User: The target is an ASCH domain-containing protein from Oscillospiraceae. Where does my 90-residue minibinder sit on it?

Target: MKSVLTSIRPKWCGLIASGKKTIEARKTYPKLPTPFKCYIYCTKDPKLSFWRSKTYAYADDRSHNMYDIRGNGKVIGEFVCDKVDTLFNDSGNLENYMHDILPEILKNTAMCLHEFGAYVGNRGKGKNIYGWHISDVKIYDKPRELRDFGKMRAPQSYMYVEDE

Starting binder: MSEEERKKREWDEFAKRNLREYIELFRERLRENPEAVNSLAGGFDGMERLLSIAYRKMYGRPSPDPEIRELYEEWERLVRRAREKLRRRR

Backbone model:
Amino acid sequence: MKSVLTSIRPKWCGLIASGKKTIEARKTYPKLPTPFKCYIYCTKDPKLSFWRSKTYAYADDRSHNMYDIRGNGKVIGEFVCDKVDTLFNDSGNLENYMHDILPEILKNTAMCLHEFGAYVGNRGKGKNIYGWHISDVKIYDKPRELRDFGKMRAPQSYMYVEDE
Amino acid sequence: MSEEERKKREWDEFAKRNLREYIELFRERLRENPEAVNSLAGGFDGMERLLSIAYRKMYGRPSPDPEIRELYEEWERLVRRAREKLRRRR
Repeated sequence: MKSVLTSIRPKWCGLIASGKKTIEARKTYPKLPTPFKCYIYCTKDPKLSFWRSKTYAYADDRSHNMYDIRGNGKVIGEFVCDKVDTLFNDSGNLENYMHDILPEILKNTAMCLHEFGAYVGNRGKGKNIYGWHISDVKIYDKPRELRDFGKMRAPQSYMYVEDE
Repeated sequence: MSEEERKKREWDEFAKRNLREYIELFRERLRENPEAVNSLAGGFDGMERLLSIAYRKMYGRPSPDPEIRELYEEWERLVRRAREKLRRRR
């Protein structure tokens, strides 16, 4: 059975771990029926790190505690994507989108307006921005290596892996 | 006030709040890294695109709120100054 390994920056990893981010915005999605499992590869970042403490996880430029484990460059956990829907397409009728729908999108993606706007702004007209709905988040006590998933390099966006 | 007028006012306040917050973010980030000007301008352009779509749908034109125009003009001046300052460095 196939699952997904996806690259996510430390900021978003922290927001997923805290439960504040329940939708991941993406420009495509895997050819898998929902629900499908997603392993989280936390990317490297010059300013922020993902930290795993004893009972919680977070993103910060420094650890909060001496024994917190840094997750950048490793697989820090997993979630189940239970739904994929369209968050944005600028070729459609958007009369109520910006008042009723966009605030909910910003809340659930944990993105501010300019972050979502920048993501949309590079997308060609008539193309979709998808939302991967996040459930059943599990953050590992210790980050795992990419080689544990049979991979030597992180995906630019996502790649298929064998489910355990 | 009609429901439609209330929604338009709410969107104007939302837009002004986000524009002001981004301008302040821009000033802060440039103090730390002047070379970030073009990246930060790209983020603003994306935000402006979403706001522009919303206003076309709600008003059929840009928002009539003069403070929104003033914020866009302030932004343009800030970006122009930051780019000029960066160009003068060697």

Expert: Two binder helices lie against a mostly helical site, where nonpolar side chains mix with histidines and acidic residues. The structures, and every effect on binding described here, come from calculation rather than experiment.

User: What does leucine 50 to valine do in the binder's second helix?

Expert: Computed binding is about unchanged, so the starting design remains the running best. Leu50 nestles among target Phe88, Met98, Leu113 and Phe116. The shorter valine keeps Phe88 and picks up target Leu102, which may offset its losses.

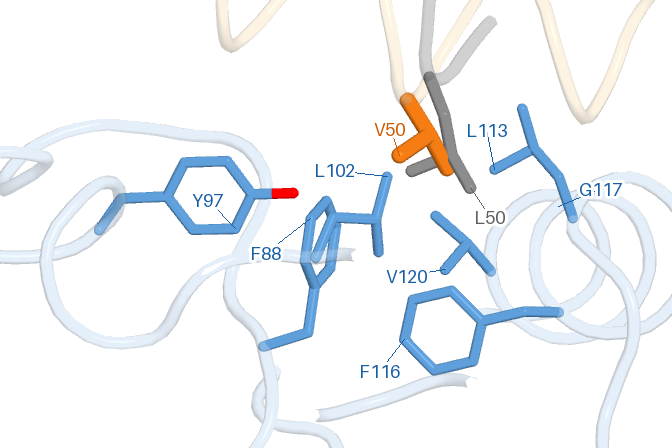
Leucine 50 to valine, with the old side chain gray, the new one orange, and target residues including Phe88 and Leu102 blue. The close-ups each come from a single predicted structure, whose polar contacts are dashed; the description keeps to bonds found in a majority of the models.

User: And leucine 50 to glutamine?

Expert: The calculation strongly disfavors it, and the binder can no longer be placed reliably. Since valine is tolerated, the likely problem is putting a polar amide into a hydrophobic patch.

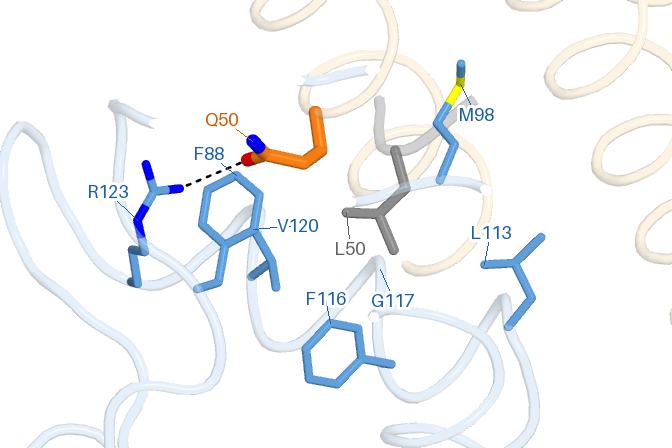
Leucine 50 to glutamine near target Phe88, Met98, Leu113 and Phe116.

User: What about asparagine 18 to phenylalanine, in the first helix?

Expert: This is predicted to weaken binding greatly. Asn18 rests against target Leu113, and a large ring may not fit there, though the variant's placement is too uncertain to confirm that.

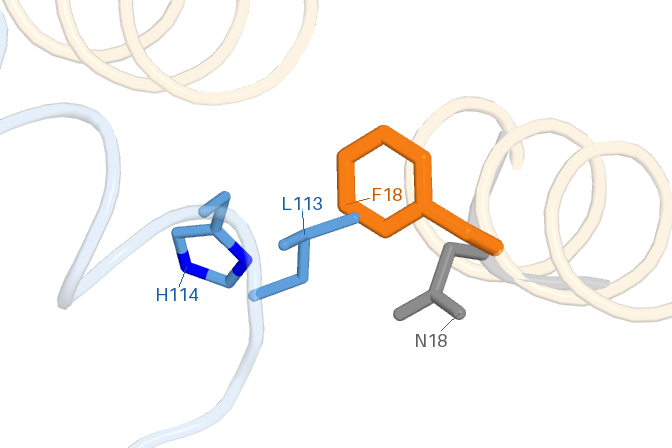
Asparagine 18 to phenylalanine, laid onto the earlier design's pose beside target Leu113 and His114.

User: How does tryptophan 11 to phenylalanine fare, on the same helix?

Expert: The modelled interaction gets much stronger, making this the running best. Trp11 touches target Met98 and His99 and hydrogen-bonds to the Met98 backbone; Phe11 keeps only His99. Elsewhere, binder Phe14 gains target Pro103 and binder Leu50 gains target Leu102, while binder Ile53 leaves target Leu94. The smaller ring may let both helices settle better, outweighing the lost hydrogen bond.

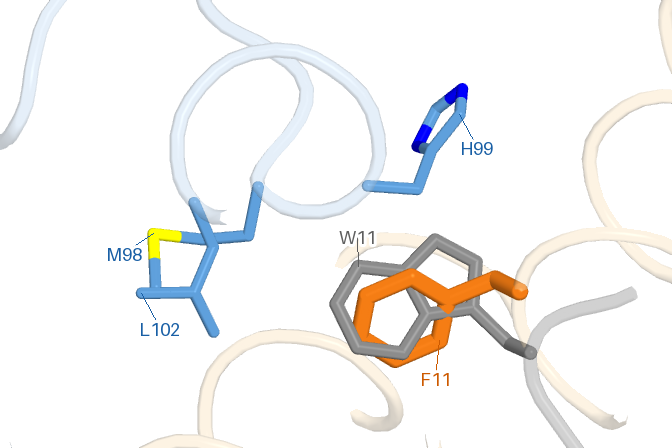
Tryptophan 11 to phenylalanine with target Met98, His99 and Leu102.

User: With Phe11 carried forward, what does leucine 51 to methionine do in the second helix?

Expert: Computed binding goes down sharply. Both side chains touch target Leu113, so the contacts don't explain it. Flexible methionine may cost more to hold in place than branched leucine.

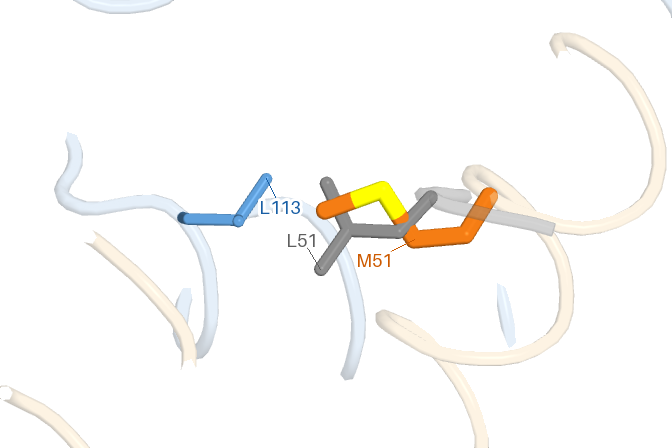
Leucine 51 to methionine beside target Leu113.

User: This round pairs methionine 47 to glutamate with arginine 49 to leucine, both in the second helix. What happens?

Expert: The modelled interface deteriorates badly. Glu47 keeps methionine's contacts with target Leu113 and His114, but brings a charge beside that leucine. In the running best, Arg49 hydrogen-bonds to the backbone of target Gly121 and touches Asn122, whereas Leu49 only grazes target Val120. A new hydrogen bond from binder Lys57 to target Asn96 doesn't compensate. This round alone cannot divide the blame.

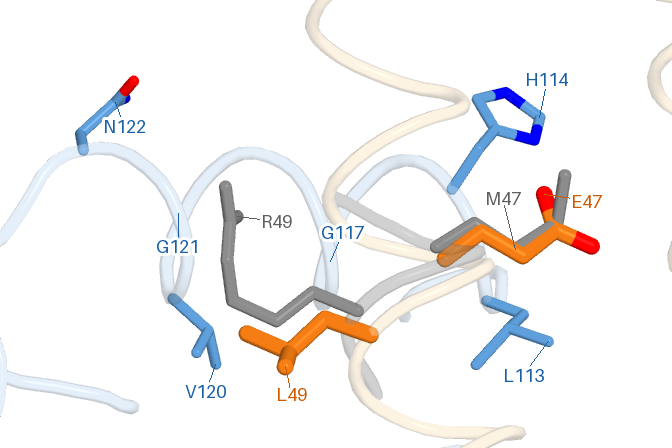
Methionine 47 to glutamate and arginine 49 to leucine near target Leu113, His114, Val120 and Gly121.

User: What about tyrosine 22 to arginine, in the first helix?

Expert: It is disfavored by the calculation. Arginine keeps tyrosine's contact with target His114 and even adds a hydrogen bond to it. Binder Phe11 and Lys57 gain target Leu102 and Leu94, respectively, while binder Ile53 loses target Met98. These shifts offer no clear explanation, but an aromatic ring may suit the histidine better.

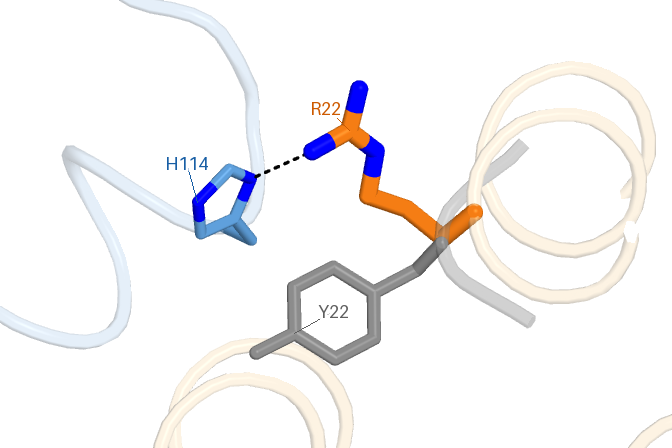
Tyrosine 22 to arginine beside target His114.

User: And arginine 49 to leucine alone?

Expert: The modelled interaction gets far weaker. Again the hydrogen bond to target Gly121 and the contact with Asn122 give way to a glancing touch on Val120. Leucine's side chain cannot donate a hydrogen bond, which probably matters. This mutation could account for the earlier pair's decline, leaving Glu47's own effect unknown.

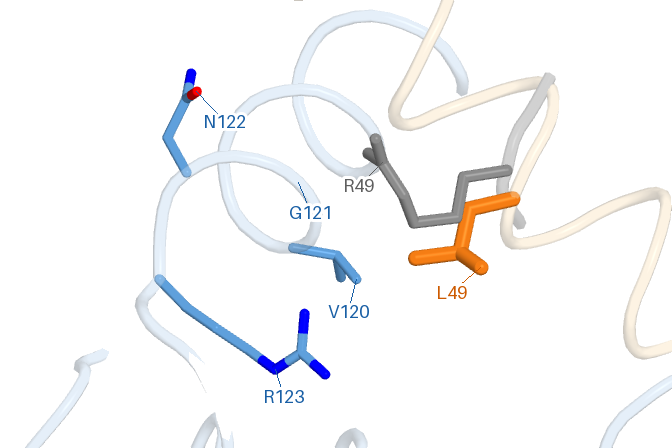
Arginine 49 to leucine with target Val120, Gly121 and Asn122.

User: Suppose the first helix takes both phenylalanine 14 to valine and tyrosine 22 to isoleucine?

Expert: The pair is heavily disfavored by the calculation, and no dependable binding arrangement emerges. Phe14 spans target Leu102, Pro103, Leu106 and Leu113, while Tyr22 meets target His114. The smaller, beta-branched replacements probably cover less surface, though their effects cannot be separated.

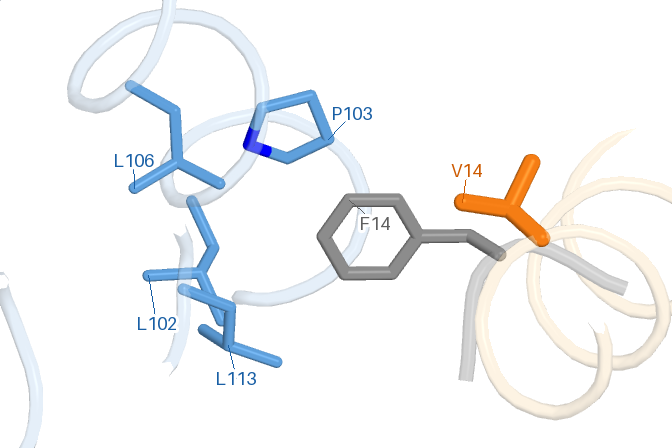
Phenylalanine 14 to valine, laid onto the earlier design's pose near target Leu102, Pro103, Leu106 and Leu113.

User: What comes of glycine 43 to proline, in the second helix?

Expert: Predicted binding holds about level, so the running best keeps glycine. Gly43 just brushes target His114, whereas proline rests on target Ala118. Binder Phe11 gains target Leu102 as binder Leu50 loses target Leu113, so the changes may cancel.

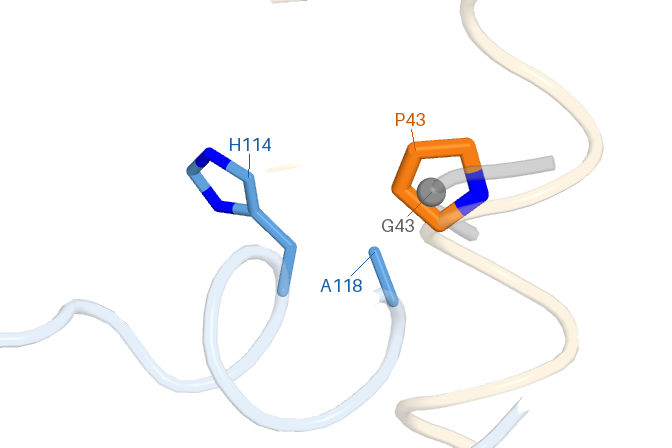
Glycine 43 to proline with target His114 and Ala118.

User: How about asparagine 18 to valine with isoleucine 53 to glycine, one on each helix?

Expert: Computed binding falls steeply, and the binder's position becomes uncertain. In the running best, Asn18 touches target Leu113 and Ile53 touches target Met98. Glycine removes a side chain and tends to loosen helices, while valine may fit poorly; either or both could be responsible.

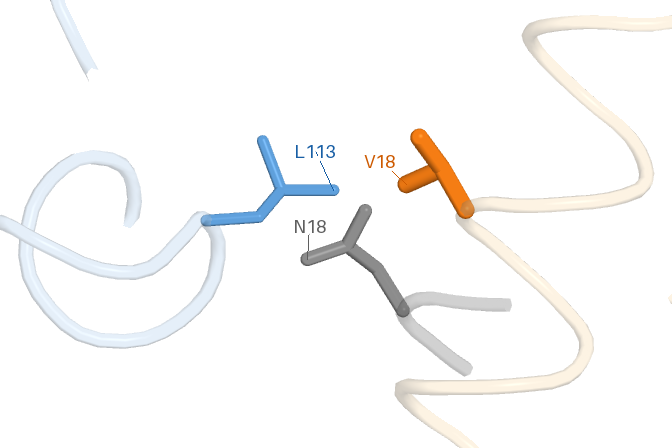
Asparagine 18 to valine beside target Leu113.

User: And leucine 40 to phenylalanine with glycine 42 to isoleucine, early in the second helix?

Expert: The modelled interface improves, and both mutations join Phe11 in the running best. Neither Leu40 nor Phe40 makes lasting contact with the target. Ile42 reaches target Ala118, where glycine has no consistent partner, and binder Phe11 gains target Leu102. Added nonpolar contact is a plausible reason, but neither mutation is tested alone.

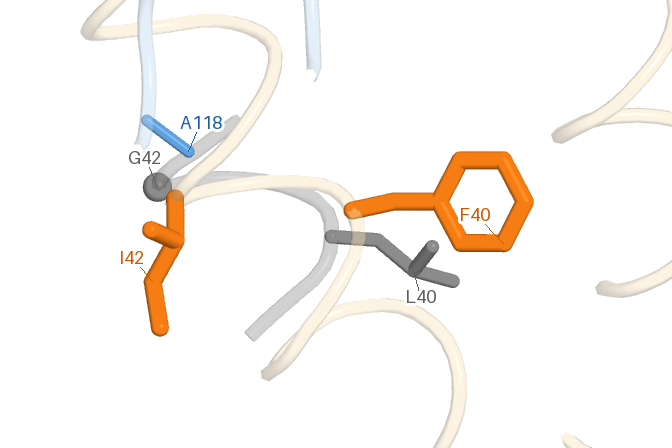
Glycine 42 to isoleucine and leucine 40 to phenylalanine, with target Ala118.

User: On that design, what does phenylalanine 14 to tyrosine do?

Expert: It is predicted to weaken binding severely. Phe14 lies against target Leu102, Pro103 and Leu106, but tyrosine retains only Pro103. Its hydroxyl is probably hard to accommodate among the leucines.

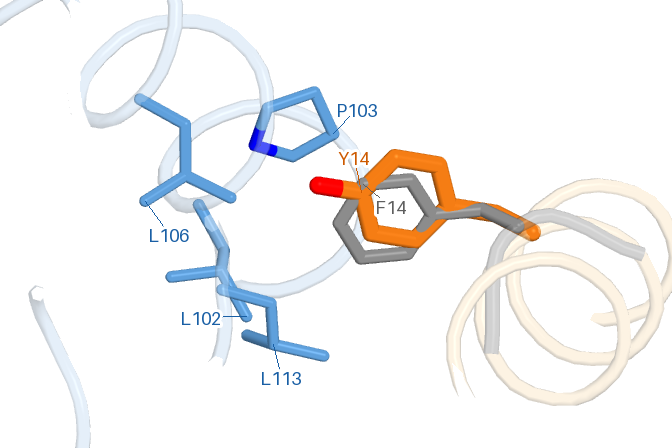
Phenylalanine 14 to tyrosine near target Leu102, Pro103 and Leu106.

User: What about lysine 7 to glycine, in the first helix?

Expert: Computed binding goes down. Lys7 leans on target His99 and forms a salt bridge with Asp100. Glycine loses both, and binder Ile53 also loses target Asp90. The missing charge and a floppier helix may each contribute.

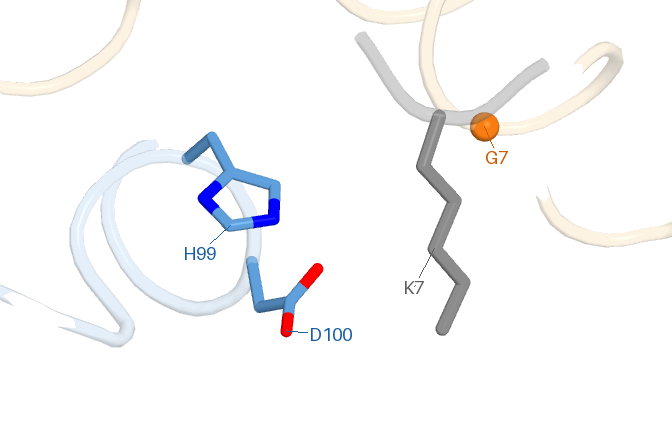
Lysine 7 to glycine with target His99 and Asp100.

User: And lysine 7 to arginine?

Expert: The modelled interaction stays much the same, so lysine remains. Arginine gives up target His99 but preserves the salt bridge to Asp100, suggesting that positive charge matters most here.

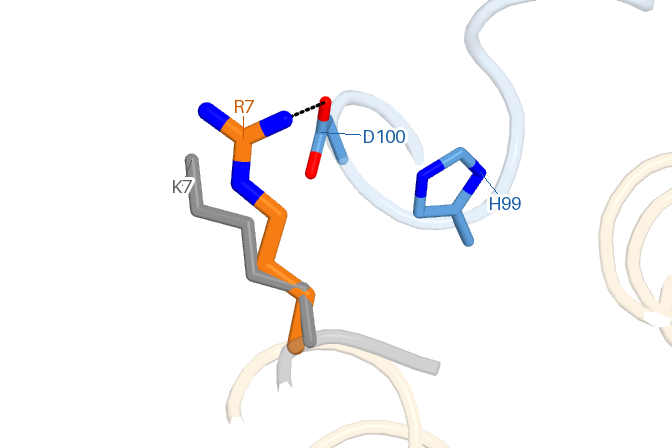
Lysine 7 to arginine with target His99 and Asp100.

User: Which design is best overall?

Expert: The one combining tryptophan 11 to phenylalanine, leucine 40 to phenylalanine and glycine 42 to isoleucine. Its predicted binding is much stronger than the starting design's, and its interface is modelled with confidence.

Final binder: MSEEERKKREFDEFAKRNLREYIELFRERLRENPEAVNSFAIGFDGMERLLSIAYRKMYGRPSPDPEIRELYEEWERLVRRAREKLRRRR

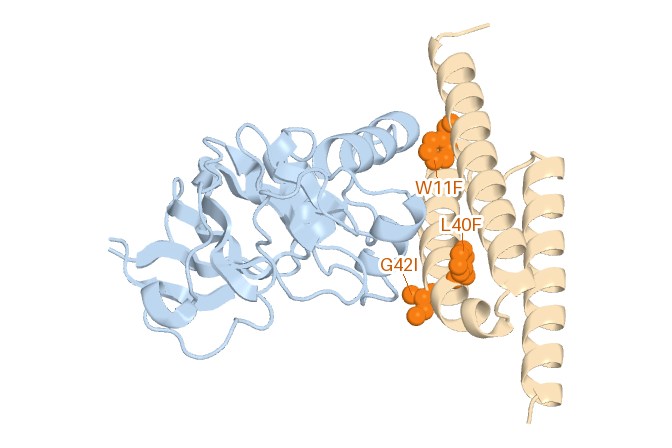
The whole final complex, with the target pale blue, the binder pale orange and the side chains that differ from the start as orange spheres.

User: What does this target want from a binder?

Expert: The predictions favor a nonpolar center. That means phenylalanine at binder positions 11 and 14, against target His99, Leu102, Pro103 and Leu106, with leucine or valine at binder position 50 and leucine at 51. Binder Ile42, introduced together with Phe40, extends the contact to target Ala118.

Around that center, they favor a positive charge at binder position 7 for target Asp100, Arg49 for the backbone of target Gly121, Tyr22 beside target His114, and keeping Asn18 against target Leu113.

They argue against bulkier rings at binder positions 11 and 18, added polar groups at 14 and 50, arginine at 22, leucine at 49, methionine at 51 and glycine at 7.